# Reading a minibinder interface on acyl carrier protein

The target is acyl carrier protein from Alphaproteobacteria: MTLEEKVFAAFQETFDLAEGTDRGTLVYREFPDWNSIGHMTLVAALETHFDAMLEANDILAMSSFQKAVEIMAKYDVH

The starting design is a 79-residue minibinder: MKKLDYNVIVIDNEKGEEAKLVASEVFELDDGRVRILVGFIDADGDIVDVVKTVLEKKSKSAVVKDQNGKSYTLYLEEQ

Modelled complex:
């Protein structure tokens, strides 16, 4: 599973996304239900999928799907 | 690690009151310890700070500090 696919799986779990969802629409506080509560739920899904504990600054910087992929690269340990 | 279905009570130790604009997640680590993650939310609905801690086994609370050194106590509450 590629990094992008792994990140998207966490988004799908959190926001119940259809497989064909336009990933460019996944922007914090613009996409439905990606509010502060949804954000913490997303972080939890990412931590479980990557088996990693995210640093606070990474959590705070994660403002879009593309940004999430960029951030999660350092946590993708096989 | 796996997500646990616990609520977290966040006490503002300076005020002695529960912090109200928070979102939390709880996990069990592979060694059985519990991780707590709390996001603090401002009036505009943005997460402006995050605190995190790992509890010792059987502990249900911990004291943490935010980025500004403000002290909170986190309590696990079973559902």
């Amino acid at each position: 599973m590629t990094l992008e696919e792994k990140v998207f799986a966490a988004f799908q779990e959190t926001f119940d996304l259809a497989e064909g969802t336009d990933r460019g629409t996944l922007v914090y506080r613009e996409f439905p239900d990606w509010n502060s509560i949804g954000h913490m739920t997303l972080v939890a899904a990412l931590e479980t999928h990557f088996d990693a504990m995210l640093e606070a600054n990474d959590i705070l910087a994660m403002s879009s799907f593309q940004k999430a992929v960029e951030i999660m690269a350092k946590y993708d340990v096989h | 690690m796996k997500k646990l279905d616990y609520n977290v009570i966040v006490i503002d130790n300076e005020k002695g009151e529960e912090a109200k604009l928070v979102a939390s997640e709880v996990f069990e680590l592979d060694d059985g310890r519990v991780r707590i993650l709390v996001g603090f939310i401002d009036a505009d609905g943005d997460i402006v700070d995050v605190v995190k801690t790992v509890l010792e086994k059987k502990s249900k609370s911990a004291v943490v500090k935010d980025q500004n050194g403000k002290s909170y106590t986190l309590y696990l509450e079973e559902q």

The binder lays its strands across a mostly helical site. In the middle, binder A23, L37, I47 and V50 meet a hydrophobic patch that includes target I37, M40, V43, I59 and L60. On the flanks, binder R35 forms a salt bridge with target E47, and binder D46 with target R29.

All structures here are modelled, and all effects on binding are computed from those models rather than measured. Each mutant is built on and compared with the current lead, the best design so far. Swaps are always in the binder, as is any residue not marked as the target's.

## Mutant 1

Q: Is G45→V + Q67→Y bad news for binding?

A: Yes, it is predicted to be very bad news. G45 lies close to target Y28, R29 and S36, and Q67 grazes target L60, but the mutant cannot be placed reliably. Valine may crowd a spot suited to glycine, though either swap could be responsible.

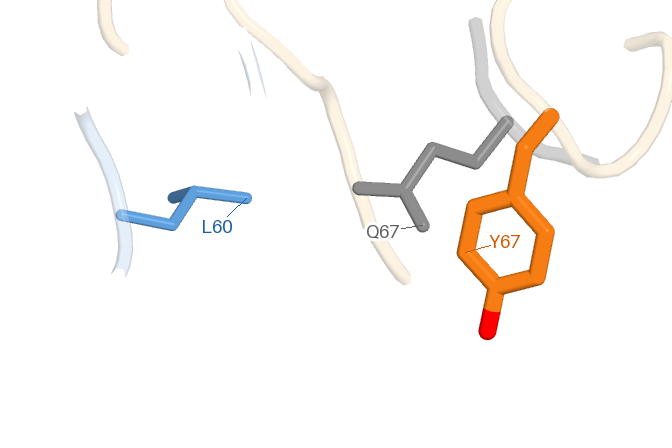
Q67→Y near target L60, with the mutant laid onto the earlier pose; the old side chain is gray, the new one orange and the target's residues blue. Here and below, any dashes link polar atoms that lie close in one sampled model; some don't hold up in repeat predictions, and the text doesn't count them.

## Mutant 2

Q: What happens to binding with I47→Y?

A: It likely goes down. Tyrosine keeps isoleucine's contacts with target S36, H39 and M40, reaches target Y28 and hydrogen-bonds to the backbone of target S36. However, A23 loses target M40 and E25 loses target A44, suggesting that the larger ring disturbs packing elsewhere.

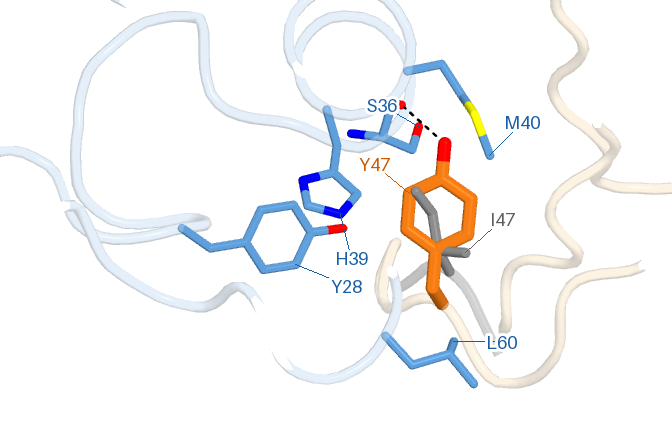
I47→Y among target Y28, S36, H39 and M40.

## Mutant 3

Q: Could E25→V + D49→L boost affinity for the target?

A: Yes, it likely boosts binding, and this becomes the current lead. V25 keeps glutamate's contact with target M40 but gives up target A44, while position 49 only brushes target L60 before and after. Removing charges beside hydrophobic surface may help, though neither swap is tested alone.

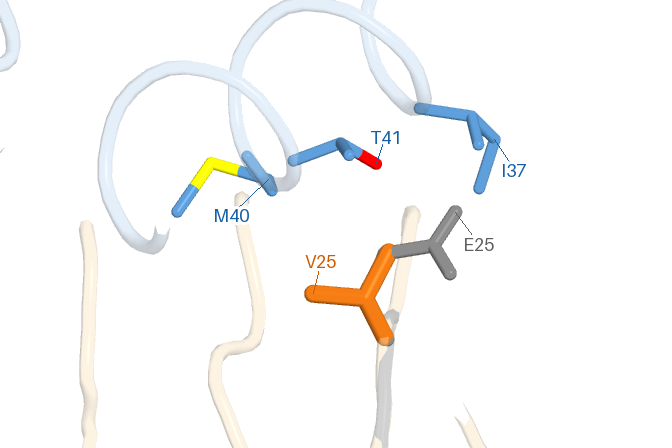
E25→V near target I37, M40 and T41, with the old binder laid onto the new pose.

## Mutant 4

Q: Is V25→L + G39→I + G45→W positive, negative or null for affinity?

A: Strongly negative, most likely. Each larger side chain finds more to touch: L25 adds target A44, I39 meets target S36 and M40, and W45 leans on target R29. Yet the pose shifts and A23 leaves target S36 and I37, so the added bulk may unseat the binder.

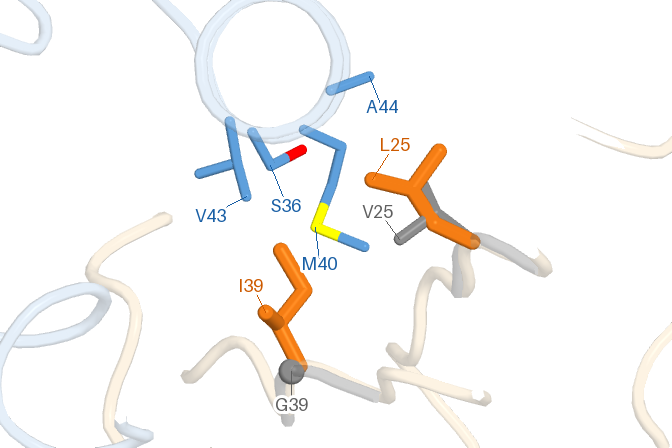
V25→L + G39→I near target S36, M40 and A44, with the old binder laid onto the new pose.

## Mutant 5

Q: Would A23→G + V25→M + F27→Y be bad news for binding?

A: Yes, a large loss is predicted. In the current lead, these positions on one strand cover target S36, I37, M40, T41 and A44. The mutant has no dependable modelled arrangement, so its contacts cannot show which swap is at fault.

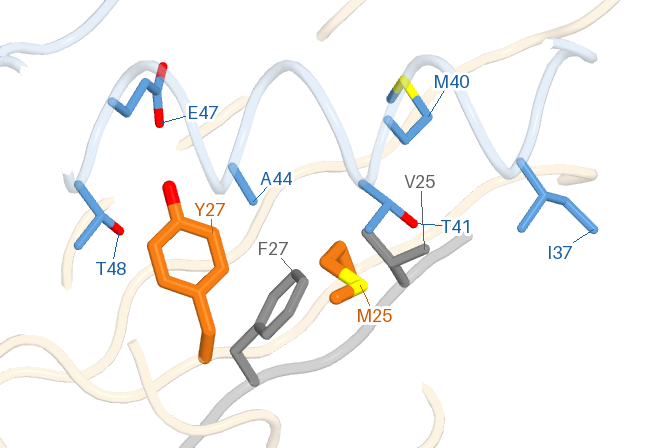
F27→Y + V25→M beside target M40, T41, A44 and E47.

## Mutant 6

Q: How does binding respond to A23→I + V25→A + D46→L?

A: It likely drops. I23 retains target S36 and I37, but the shorter A25 scarcely reaches target M40. L46 trades the salt bridge with target R29 for packing against target Y28 and R29. Either the thinner packing at 25 or the missing charge could account for the drop.

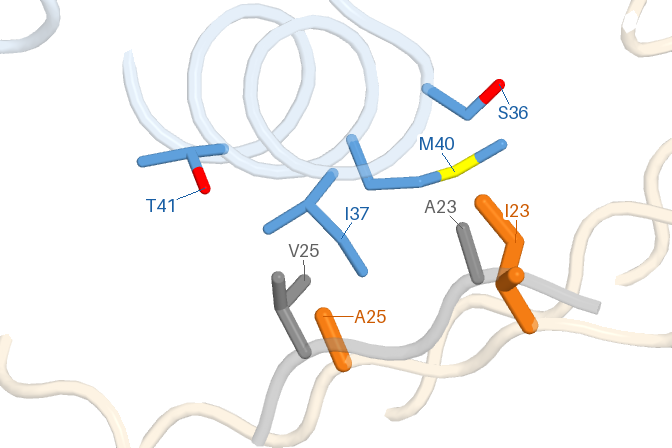
A23→I + V25→A beside target S36, I37 and M40.

## Mutant 7

Q: Could R35→A + L49→G + K52→L strengthen binding?

A: No, it likely weakens binding greatly. In the current lead, R35 and K52 both form salt bridges with target E47, while L49 skims target L60. Removing both positive charges from beside that glutamate may be why the mutant finds no convincing position.

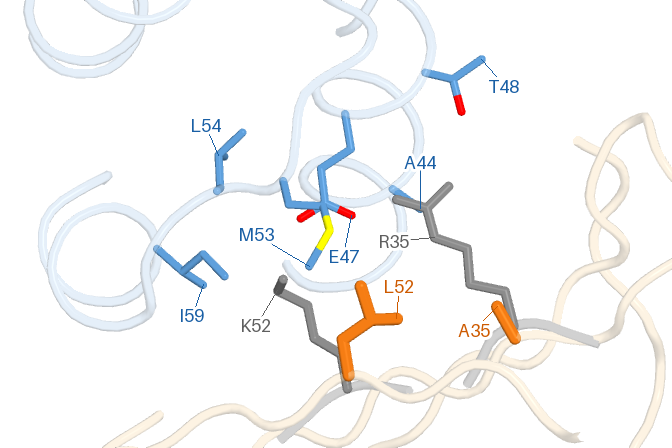
K52→L + R35→A near target E47, M53 and I59, with the mutant laid onto the earlier pose.

## Mutant 8

Q: How does A23→F + D44→E rate for affinity: positive, negative or null?

A: Very negative, most likely. E44 preserves the backbone hydrogen bond to target R29. F23 keeps target I37 but exchanges target S36 for M40, and R35 loses packing against target A44 and E47. The bulky ring is the likelier culprit, though it is not isolated.

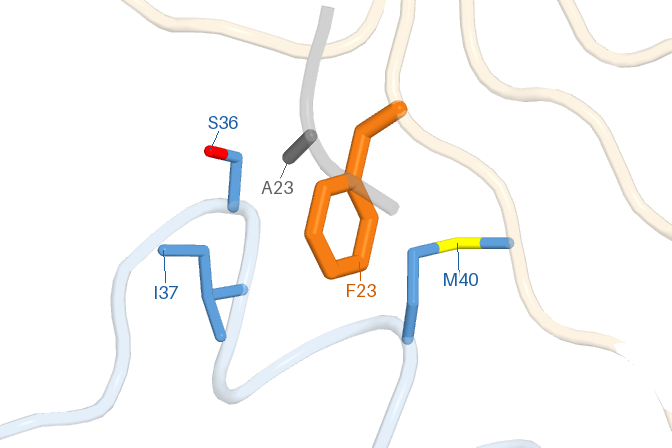
A23→F beside target S36, I37 and M40.

## Mutant 9

Q: Is V25→L + V38→S + I47→R bad news for the interaction?

A: Yes, predicted binding falls sharply, and the mutant's placement is uncertain. Beforehand, V25 rests on target M40, V38 grazes it, and I47 nestles among target Y28, S36, H39 and L60. Burying arginine's charge there could be costly, though the other swaps may contribute.

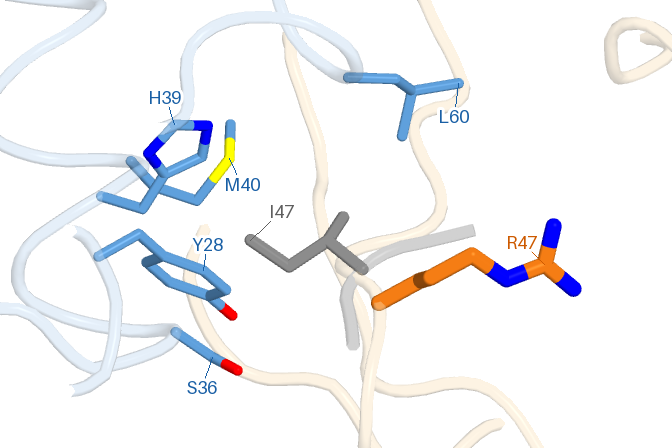
I47→R among target Y28, S36, H39 and L60.

## Mutant 10

Q: What happens to binding in the L37→M mutant?

A: It likely goes down. Leucine contacts target M40, V43 and A44, whereas methionine misses target A44. R35 and K52 also lose some of their earlier packing. Both side chains are hydrophobic, so leucine's branched shape probably fits this helix face better.

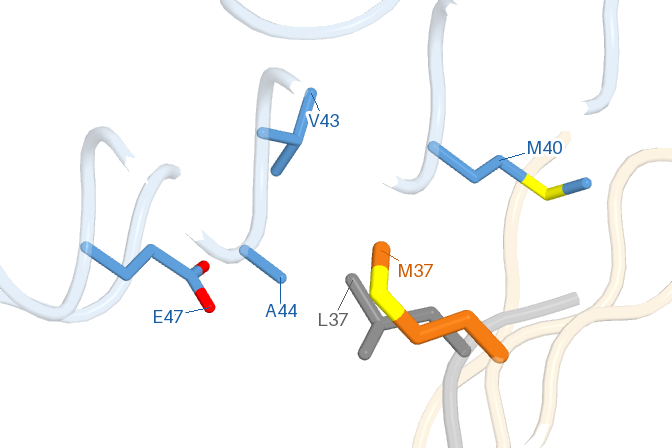
L37→M against target M40, V43 and A44.

## Mutant 11

Q: Could S24→A + F27→Y + A62→V raise affinity?

A: Yes, it likely does, and all three swaps enter the current lead. Y27 keeps target A44, lets go of target T41 and hydrogen-bonds to target E47, which phenylalanine's side chain cannot do. Position 24 still only brushes target I37, and 62 has no lasting contact. M1 also gains a backbone hydrogen bond to target E13. The new hydroxyl is a plausible cause, but the credit belongs to the set.

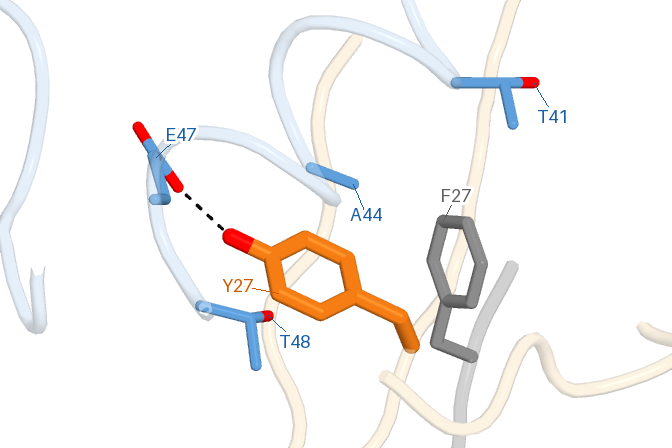
F27→Y beside target T41, A44, E47 and T48.

## Mutant 12

Q: Is M1→S + A23→M + Y27→I positive, negative or null for affinity?

A: Heavily negative, most likely. S1 loses the bond to target E13 and the packing against target A44 and T48. I27 still touches target A44 but cannot hydrogen-bond to target E47, and M23 moves from target S36 to M40. Lost polar contacts and extra bulk at 23 may both matter.

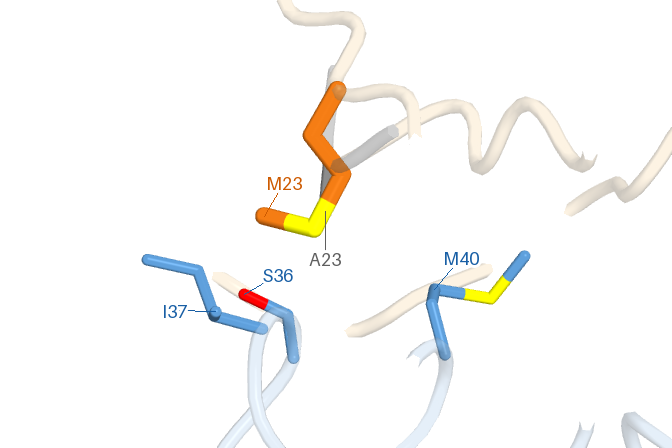
A23→M beside target S36, I37 and M40.

## Mutant 13

Q: Does D30→S + R35→E + K52→S spell bad news for binding?

A: Yes, a severe loss is expected, and no reliable complex emerges. D30 has no regular partner, but R35 and K52 both pair with target E47. The swaps remove those positive charges and put a negative one at 35, where it would probably repel the target's glutamate.

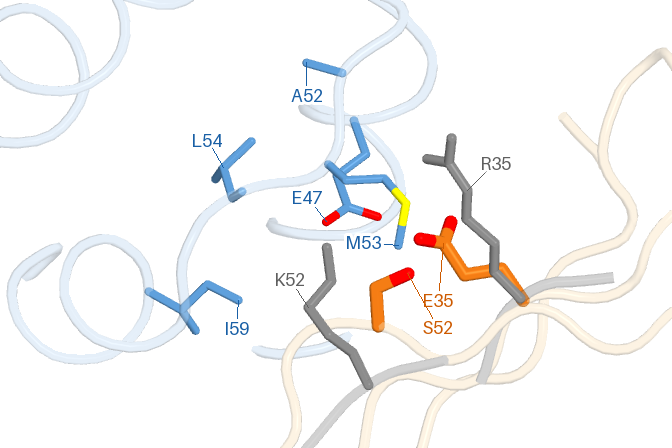
R35→E + K52→S near target E47, M53 and L54, with the mutant laid onto the earlier pose.

## Mutant 14

Q: What does I41→H + K52→M do to binding?

A: It likely falls steeply, with no trustworthy pose to inspect. In the current lead, I41 rests on target S36, while K52 pairs with target E47, hydrogen-bonds to the backbone of target L54 and touches target I59. Methionine lacks the charged tip for those polar contacts, a possible cause, although histidine may hurt too.

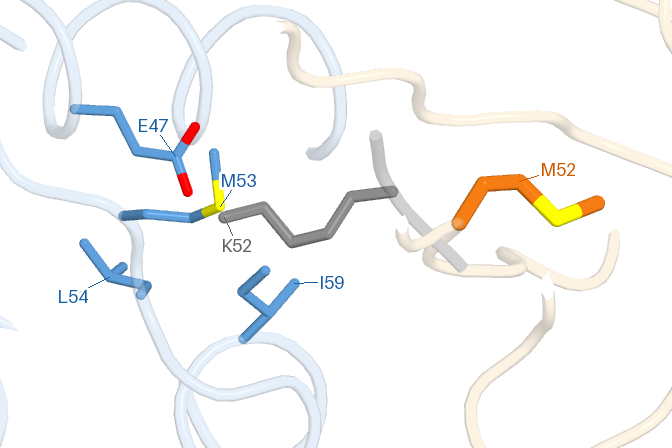
K52→M near target E47, L54 and I59.

## Mutant 15

Q: Might A23→K + V25→Q boost binding?

A: No, it likely reduces binding greatly, and the model cannot settle the binder on the site. A23 and V25 cover target S36, I37 and M40. Longer, polar side chains probably suit this close, largely hydrophobic contact poorly.

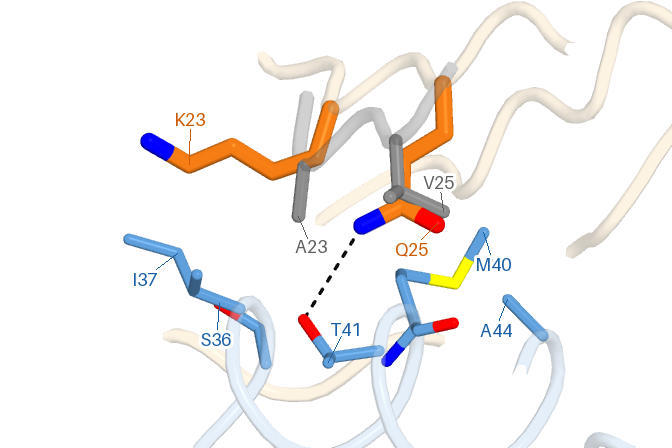
V25→Q + A23→K near target S36, I37 and M40.

## Mutant 16

Q: Would you rate V25→L + D44→Q positive, negative or null for affinity?

A: Strongly negative, most likely. Q44 keeps the backbone bond to target R29, and L25 touches target T41 as well as M40. Elsewhere, hydrogen bonds from M1 to target E13 and from R35 to target A52 disappear. Leucine may be too large here, but it has only appeared alongside other swaps.

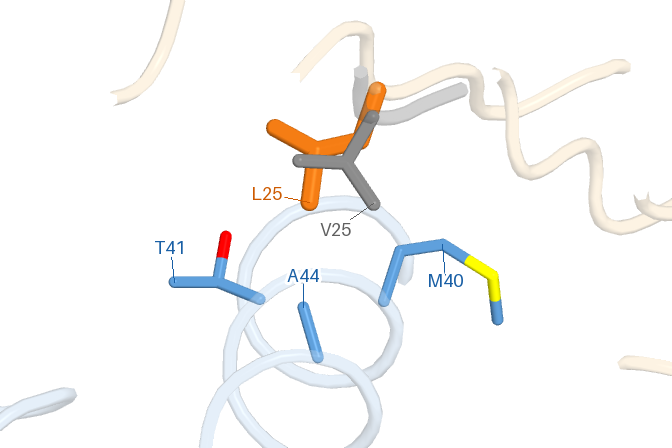
V25→L beside target M40, T41 and A44.

## Mutant 17

Q: Is K3→L bad news for binding?

A: No, it is predicted to be neither good nor bad, and the swap is not kept. Leucine settles against target T41, which lysine only grazes, while L37 exchanges target A44 for M40. The extra contact from this loop seems to add little.

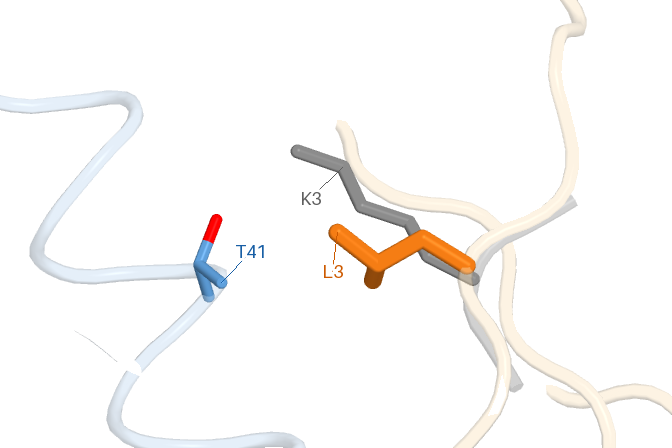
K3→L beside target T41.

## Mutant 18

Q: What happens to binding with D30→P?

A: It likely goes up a great deal, making this the current lead. Neither residue has a persistent target contact, so the effect appears indirect. Y27 gains target T48, L29 gains target M53 and L37 gains target E47, although K52 loses its salt bridge and R35 its bond to target A52. Proline may stiffen the loop, and removing a negative charge may ease the approach to target D51.

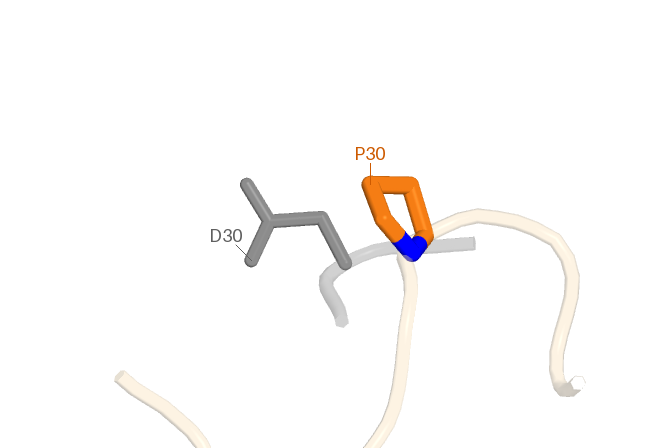
D30→P, with no target residue close enough to be drawn.

## Mutant 19

Q: Could F40→L + I41→L + V54→T improve affinity?

A: No, binding likely stays level, and the current lead stands. Position 40 stays off the interface, and L41 preserves the contact with target S36. T54 largely withdraws from target M53, while V50 picks up target A56. These modest changes may offset one another.

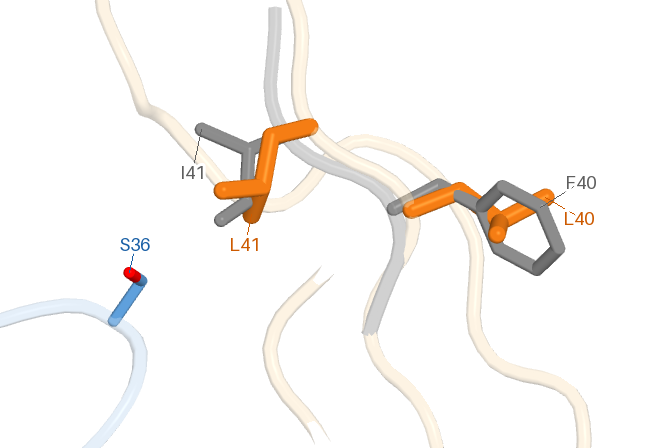
I41→L + F40→L, with target S36.

## What this target wants

The best design overall is mutant 18: MKKLDYNVIVIDNEKGEEAKLVAAVVYELPDGRVRILVGFIDADGDIVLVVKTVLEKKSKSVVVKDQNGKSYTLYLEEQ

It carries S24→A + E25→V + F27→Y + D30→P + D49→L + A62→V and is predicted to bind far better than the starting design.

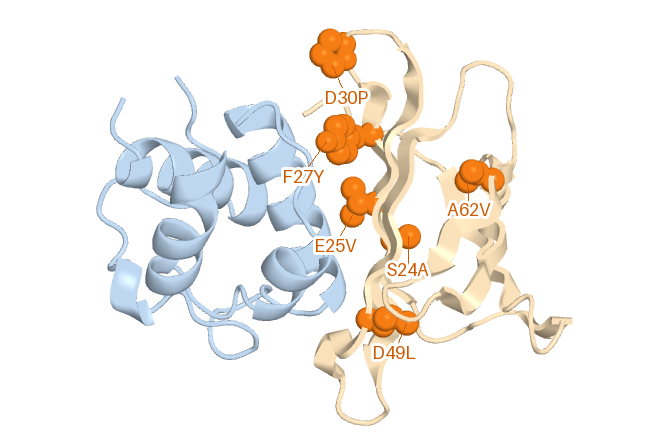
The final complex, with the target pale blue, the binder pale orange and side chains that differ from the start as orange spheres.

The predictions favor a closely fitted hydrophobic center: small A23 against target S36 and I37, V25 against target M40 and T41, branched L37 against target V43 and A44, and I47 against target S36, H39 and M40. Single swaps support the choices at 37 and 47, while those at 23 and 25 rest on combinations. L29 and V50 extend the packing to target M53, I59 and L60.

Around that center, the favored designs offer target E47 a hydrogen bond from Y27 and a positive charge from R35, and offer target R29 a negative charge from D46. They keep K52, although its salt bridge appears dispensable. Proline at loop position 30 gives the clearest predicted gain from a single swap.

The predictions argue against bulky or charged side chains in the center, against enlarging G45, and against stripping the charges from 35 and 52, though much of that evidence comes from grouped swaps. On this target, they favor side chains that fit without displacing their neighbors' contacts.